# Side-chain swaps in a minibinder against a Gracilibacillus HPr domain-containing protein

A methionine at the start of a helix stood out in the binding site on the HPr domain-containing protein from Gracilibacillus, offering both a nonpolar side chain and a backbone hydrogen bond to a 67-residue minibinder. All structures and effects described here were computed, and none was confirmed by experiment.

Target sequence: MKKFLSTQVTLEEKLSMKQIISFFQYEKNYNGSIYILGNHQMISLHDLPGLVAFSLLTSADCDVQFVVEGINPEQALEDLQNYLTTDGYYLVN

Starting binder sequence: MSREELFERRKRKRPEFKERLKTDPEFFQRWRSLLGEELKTPEEIFDKLVASFPLETVDGMIELALQ

In the starting model, binder helix 2 lay against this methionine, Met17, and against target Lys14, Ser16, Val52 and Leu56. A binder loop reached target Met17, Ile21 and Leu48, while helix 4 covered target Leu48, Pro49 and Val52. Each variant was made by swapping binder residues in the reference, the best design up to that point, and was compared with it.

## 1. Arg30Leu, Leu34Phe and Met61Val

Together, Arg30Leu, Leu34Phe and Met61Val were predicted to weaken binding greatly. In the reference, binder Arg30 lay against target Leu56, Leu34 against target Ser16, Met17 and Leu56, and Met61 against target Leu48, Pro49 and Val52. The variant could not be placed reliably on the target, and no single swap could be blamed.

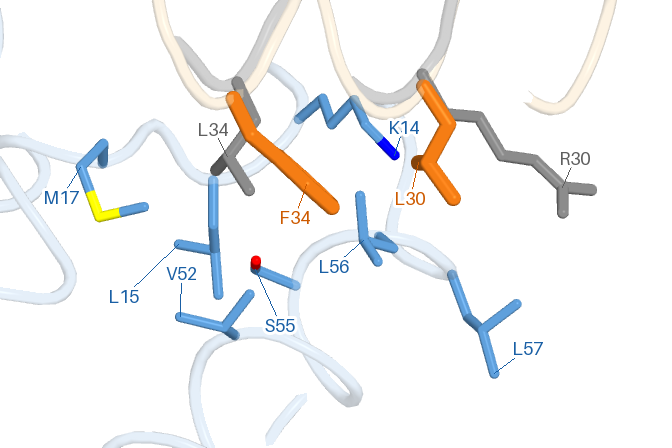
Leu34Phe and Arg30Leu are overlaid on the reference pose, with old side chains in gray, new ones in orange and target residues, including Met17 and Leu56, in blue. The close-ups each come from a single predicted structure, whose polar contacts are dashed; some don't hold up in repeat predictions, and the text doesn't count them.

## 2. Arg30Met, Trp31Phe and Thr57Glu

Combining Arg30Met, Trp31Phe and Thr57Glu sharply weakened predicted binding. Binder Arg30 and Trp31 had shared target Leu56, Trp31 had also covered target Val52, and Thr57 had met target Pro49. No dependable pose emerged. A smaller ring at position 31 or a charge beside the nonpolar proline may have contributed.

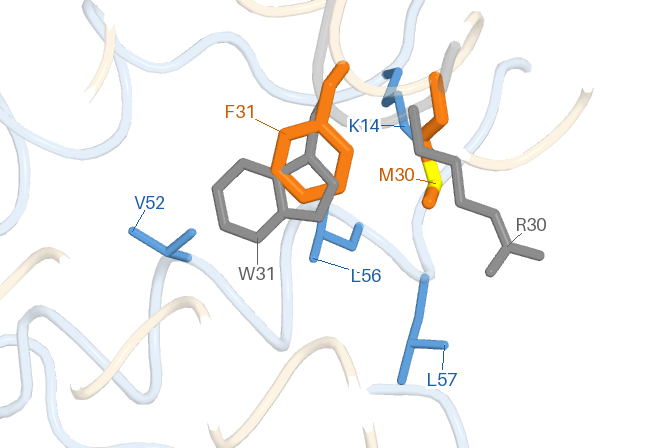
Arg30Met and Trp31Phe are shown with target Lys14, Val52, Leu56 and Leu57.

## 3. Ser33Asp

Ser33Asp was predicted to strengthen binding. The serine in binder helix 2 had rested against target Lys14, and aspartate kept that contact while adding a salt bridge. Pairing a carboxylate with the positively charged lysine probably explained the gain. This variant became the reference.

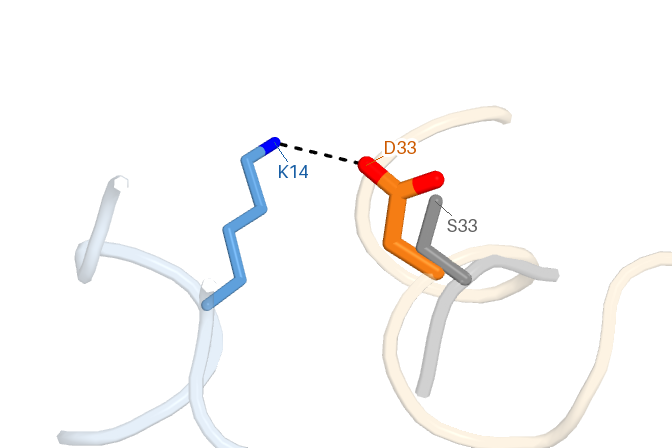
Ser33Asp is shown beside target Lys14.

## 4. Met61Leu

With Met61Leu alone, modelled binding weakened greatly. The methionine in binder helix 4 had fitted against target Leu48, Pro49 and Val52, whereas the leucine variant had no reliable placement. Both residues are hydrophobic, so the site seemed to depend on the reach and flexibility of the unbranched methionine.

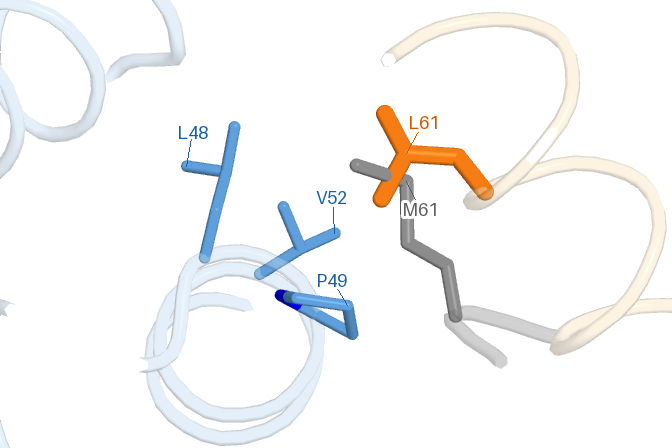
Met61Leu is shown with target Leu48, Pro49 and Val52.

## 5. Glu4Lys, Lys48Tyr and Thr57Met

The swaps Glu4Lys, Lys48Tyr and Thr57Met were jointly predicted to strengthen binding. In binder helix 4, Thr57 had reached only target Pro49, while Met57 also reached target Leu48. Binder Tyr48, in helix 3, grazed target Met17 where the lysine had made no lasting contact, and position 4 in helix 1 engaged the target with neither residue. Wider nonpolar coverage by Met57 was a plausible cause, although this variant did not isolate it. All three swaps were carried into the new reference.

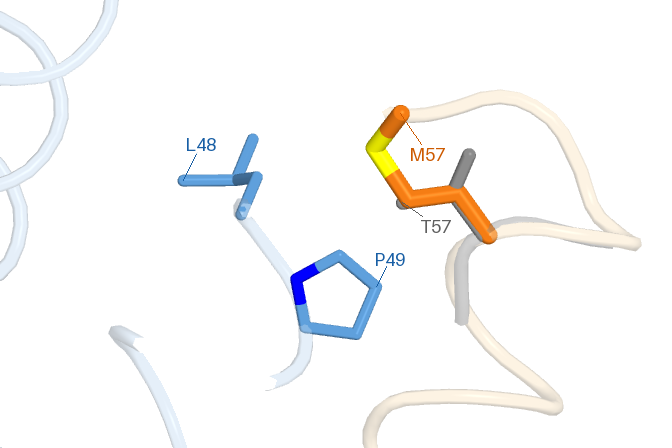
Thr57Met is shown with target Leu48 and Pro49.

## 6. Arg10Asn

Arg10Asn left predicted binding essentially unchanged. Neither side chain at this position in binder helix 1 made a persistent contact with the target, which was consistent with the loss of charge mattering little. The reference kept Arg10.

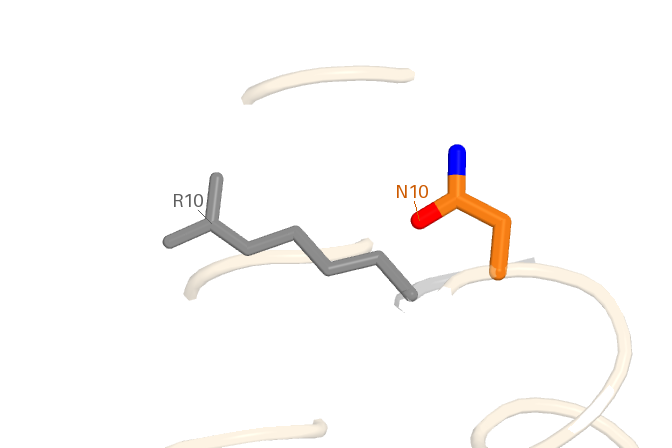
Arg10Asn is shown with no target residue near enough to be drawn.

## 7. Met57Ser

Met57Ser was predicted to weaken binding severely. Where methionine had covered target Leu48 and Pro49, the short, polar serine only brushed Pro49. Elsewhere, binder Asp33 lost its contact and salt bridge with target Lys14, and binder Leu64 gained a contact with target Ala53. These shifts suggested that a long nonpolar side chain at position 57 helped to seat the whole binder.

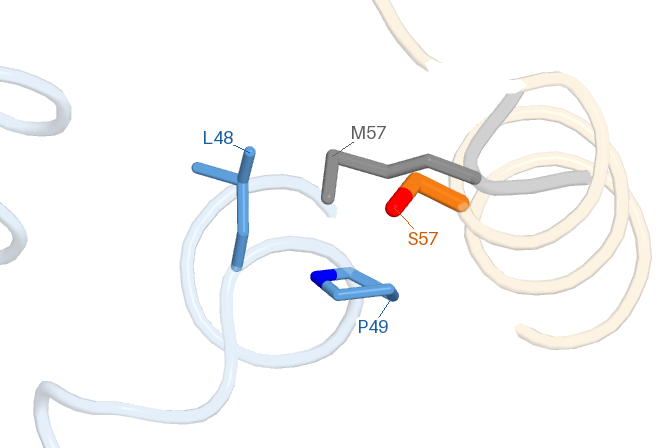
Met57Ser is shown with target Leu48 and Pro49.

## 8. Leu34Glu, Phe53His and Leu64Phe

Computed binding was far weaker with Leu34Glu, Phe53His and Leu64Phe. Binder Leu34 had lain against target Met17 and Leu56, the loop residue Phe53 against target Met17, Ile21 and Leu48, and Leu64 against target Pro49. The variant's position on the target was uncertain. Bringing a carboxylate and a polar ring to the hydrophobic surface around Met17 may have been costly, but the swaps were not separated.

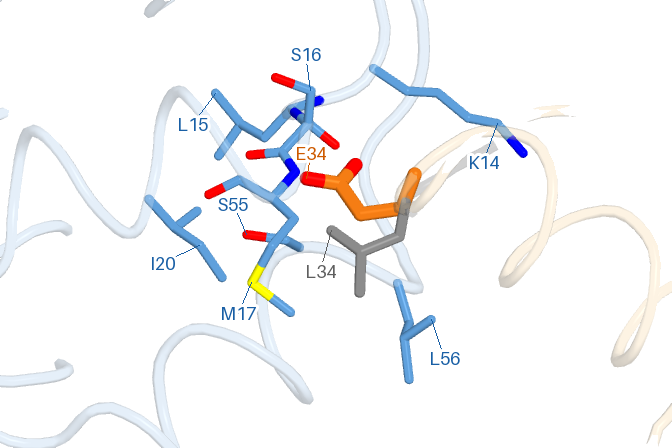
Leu34Glu is overlaid on the reference pose near target Ser16, Met17, Ile20 and Leu56.

## 9. Trp31Phe, Asp33Glu and Tyr48Lys

Trp31Phe, Asp33Glu and Tyr48Lys were together predicted to weaken binding greatly. They shrank the ring on target Val52 and Leu56, lengthened the acid paired with target Lys14 and removed the tyrosine that grazed target Met17. No trustworthy pose remained. Trp31Phe had also appeared in variant 2, which cast suspicion on it without establishing it as the cause.

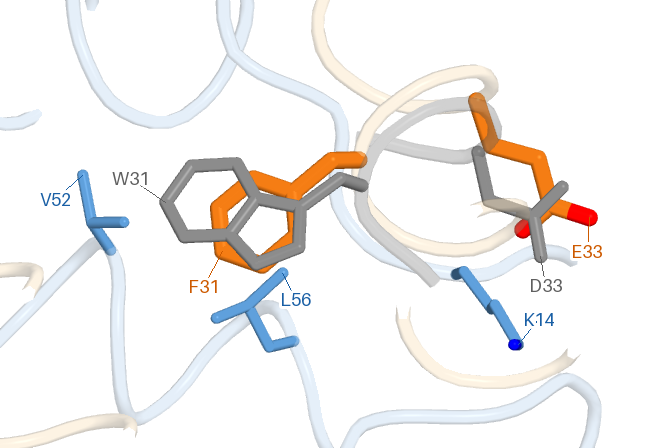
Trp31Phe and Asp33Glu are overlaid on the reference pose with target Lys14, Val52 and Leu56.

## 10. Lys4Glu, Phe53Tyr and Met57Thr

Introducing Lys4Glu, Phe53Tyr and Met57Thr weakened predicted binding. Binder Tyr53 retained the phenylalanine's contacts with target Met17, Ile21 and Leu48, and position 4 still had no stable partner on the target. Binder Thr57 kept target Pro49 but lost target Leu48. That loss agreed with variants 5 and 7, although the other swaps could also have contributed.

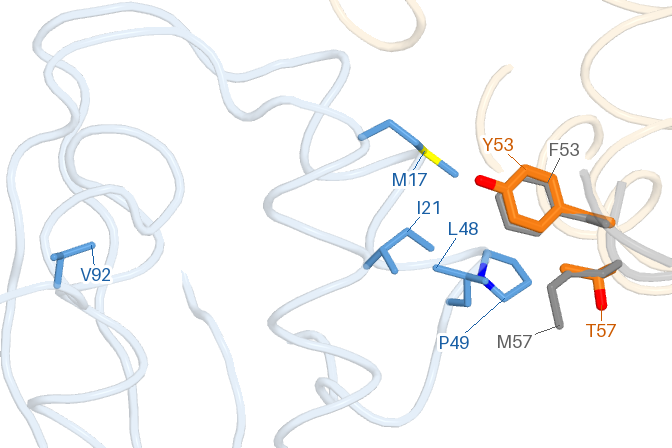
Phe53Tyr and Met57Thr are shown with target Met17, Ile21, Leu48 and Pro49.

## 11. Trp31Gly

The single swap Trp31Gly was predicted to weaken binding drastically. The tryptophan had spanned target Val52 and Leu56, and without it the binder could not be positioned with confidence. Glycine offers no side chain to cover that hydrophobic patch, and its flexibility may also have destabilized helix 2.

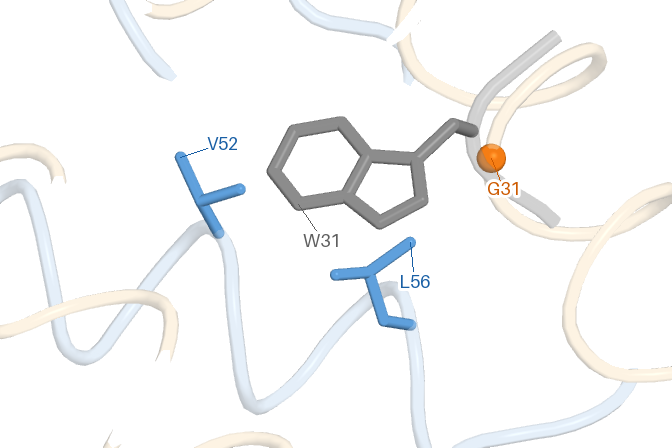
Trp31Gly is shown with target Val52 and Leu56.

## 12. Arg30Ile, Leu34Thr and Met61Phe

The variant carrying Arg30Ile, Leu34Thr and Met61Phe was predicted to bind far more weakly. The original residues had collectively covered the target from Met17 and Leu56 across to Leu48, Pro49 and Val52, and their replacements yielded no reliable pose. Beta-branched isoleucine and threonine may have suited helix 2 poorly, or a rigid ring may not have fitted where Met61 had.

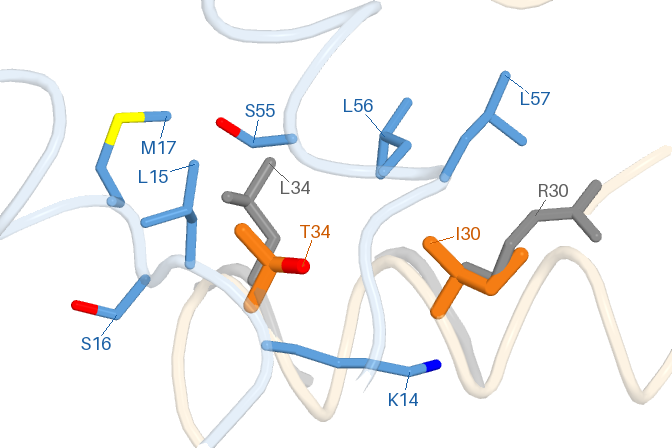
Leu34Thr and Arg30Ile are overlaid on the reference pose near target Ser16, Met17 and Leu56.

## 13. Leu35Tyr, Tyr48Arg and Leu64Phe

With Leu35Tyr, Tyr48Arg and Leu64Phe, modelled binding weakened sharply. Binder Tyr35 stayed on target Met17, as the leucine had, while Arg48 lost the light contact that Tyr48 had made there. Binder Phe64 extended its position's contacts from target Pro49 to Gly50 and Ala53, but the salt bridge from binder Asp33 to target Lys14 disappeared. The bulkier rings may have nudged the binder out of its preferred seating.

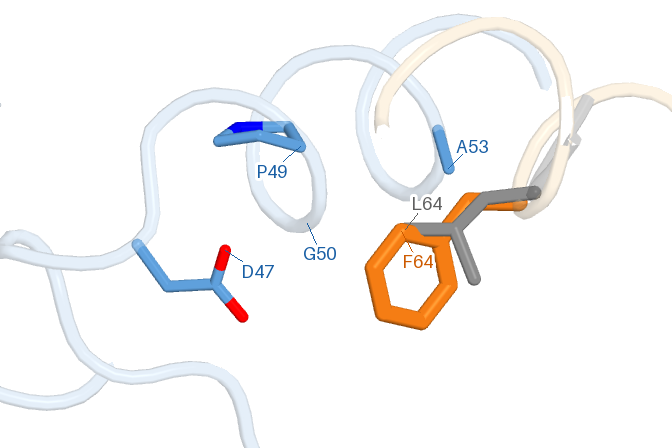
Leu64Phe is shown with target Asp47, Pro49, Gly50 and Ala53.

## 14. Leu64Ile

Leu64Ile was predicted to weaken binding greatly. The isoleucine in binder helix 4 kept the leucine's contact with target Pro49 and added target Ala53, so the contacts did not explain the result. Branching closer to the backbone might have strained the helix or its fit.

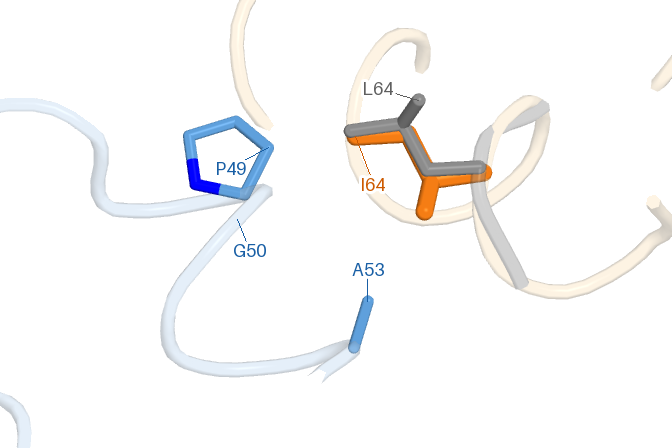
Leu64Ile is shown with target Pro49, Gly50 and Ala53.

## 15. Arg30Trp, Phe53Tyr and Met61Ser

Arg30Trp, Phe53Tyr and Met61Ser caused a large drop in predicted binding. The swaps altered the residues facing target Leu56, the patch around Ile21 and the surface from Leu48 to Val52, and no dependable complex was obtained. Binder Tyr53 had allowed a defined pose in variant 10, so losing Met61 or introducing the bulky Trp30 seemed the likelier cause.

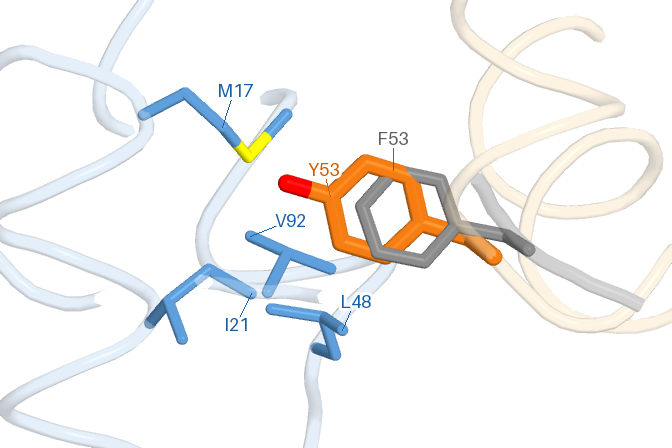
Phe53Tyr is overlaid on the reference pose with target Met17, Ile21, Leu48 and Val92.

## 16. Met61Gln

On its own, Met61Gln was predicted to weaken binding severely. The methionine's contacts with target Leu48, Pro49 and Val52 gave way to an uncertain placement. Glutamine is similar in length but ends in a polar amide. Taken with variant 4, this suggested that the position needed both the shape and the hydrophobicity of methionine.

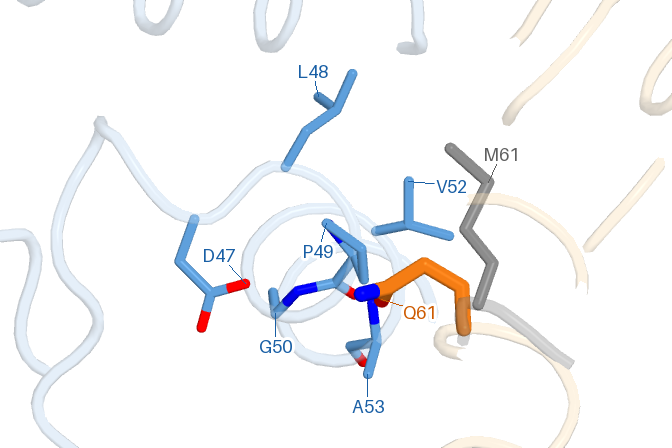
Met61Gln is shown with target residues including Leu48, Pro49 and Val52.

## The final design and what the target favored

The best design overall was variant 5, which carried Glu4Lys, Ser33Asp, Lys48Tyr and Thr57Met and was predicted to bind far more strongly than the starting design, with a confidently modelled interface.

Final binder sequence: MSRKELFERRKRKRPEFKERLKTDPEFFQRWRDLLGEELKTPEEIFDYLVASFPLEMVDGMIELALQ

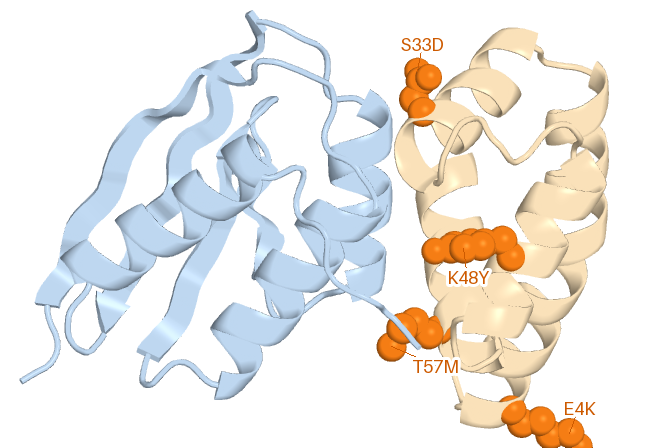
The whole final complex is shown with the target in pale blue, the binder in pale orange and the side chains that differ from the start as orange spheres.

The predictions favored a largely hydrophobic binder face, supplemented by an aspartate at position 33 to pair with target Lys14. Over target Leu48 and Pro49 they favored long, flexible, nonpolar side chains, namely methionines at binder positions 57 and 61, with leucine at 64 beside the proline. Target Val52 and Leu56 were best served by the large aromatic ring of binder Trp31.

Binder Leu34, Leu35 and Phe53 supplied nonpolar cover for target Met17, with Leu34 also making the backbone hydrogen bond, and binder Arg30 lay along target Leu56. These residues were changed only in combination, so their individual requirements remained less certain. Position 10, which lacked a lasting target contact, tolerated its swap.

The predictions argued against short, polar residues at binder position 57, glycine at 31 and isoleucine at 64, and against even close substitutes for Met61. Touching more of the target was no guarantee of stronger predicted binding, and both shape and polarity appeared to matter on this nonpolar surface.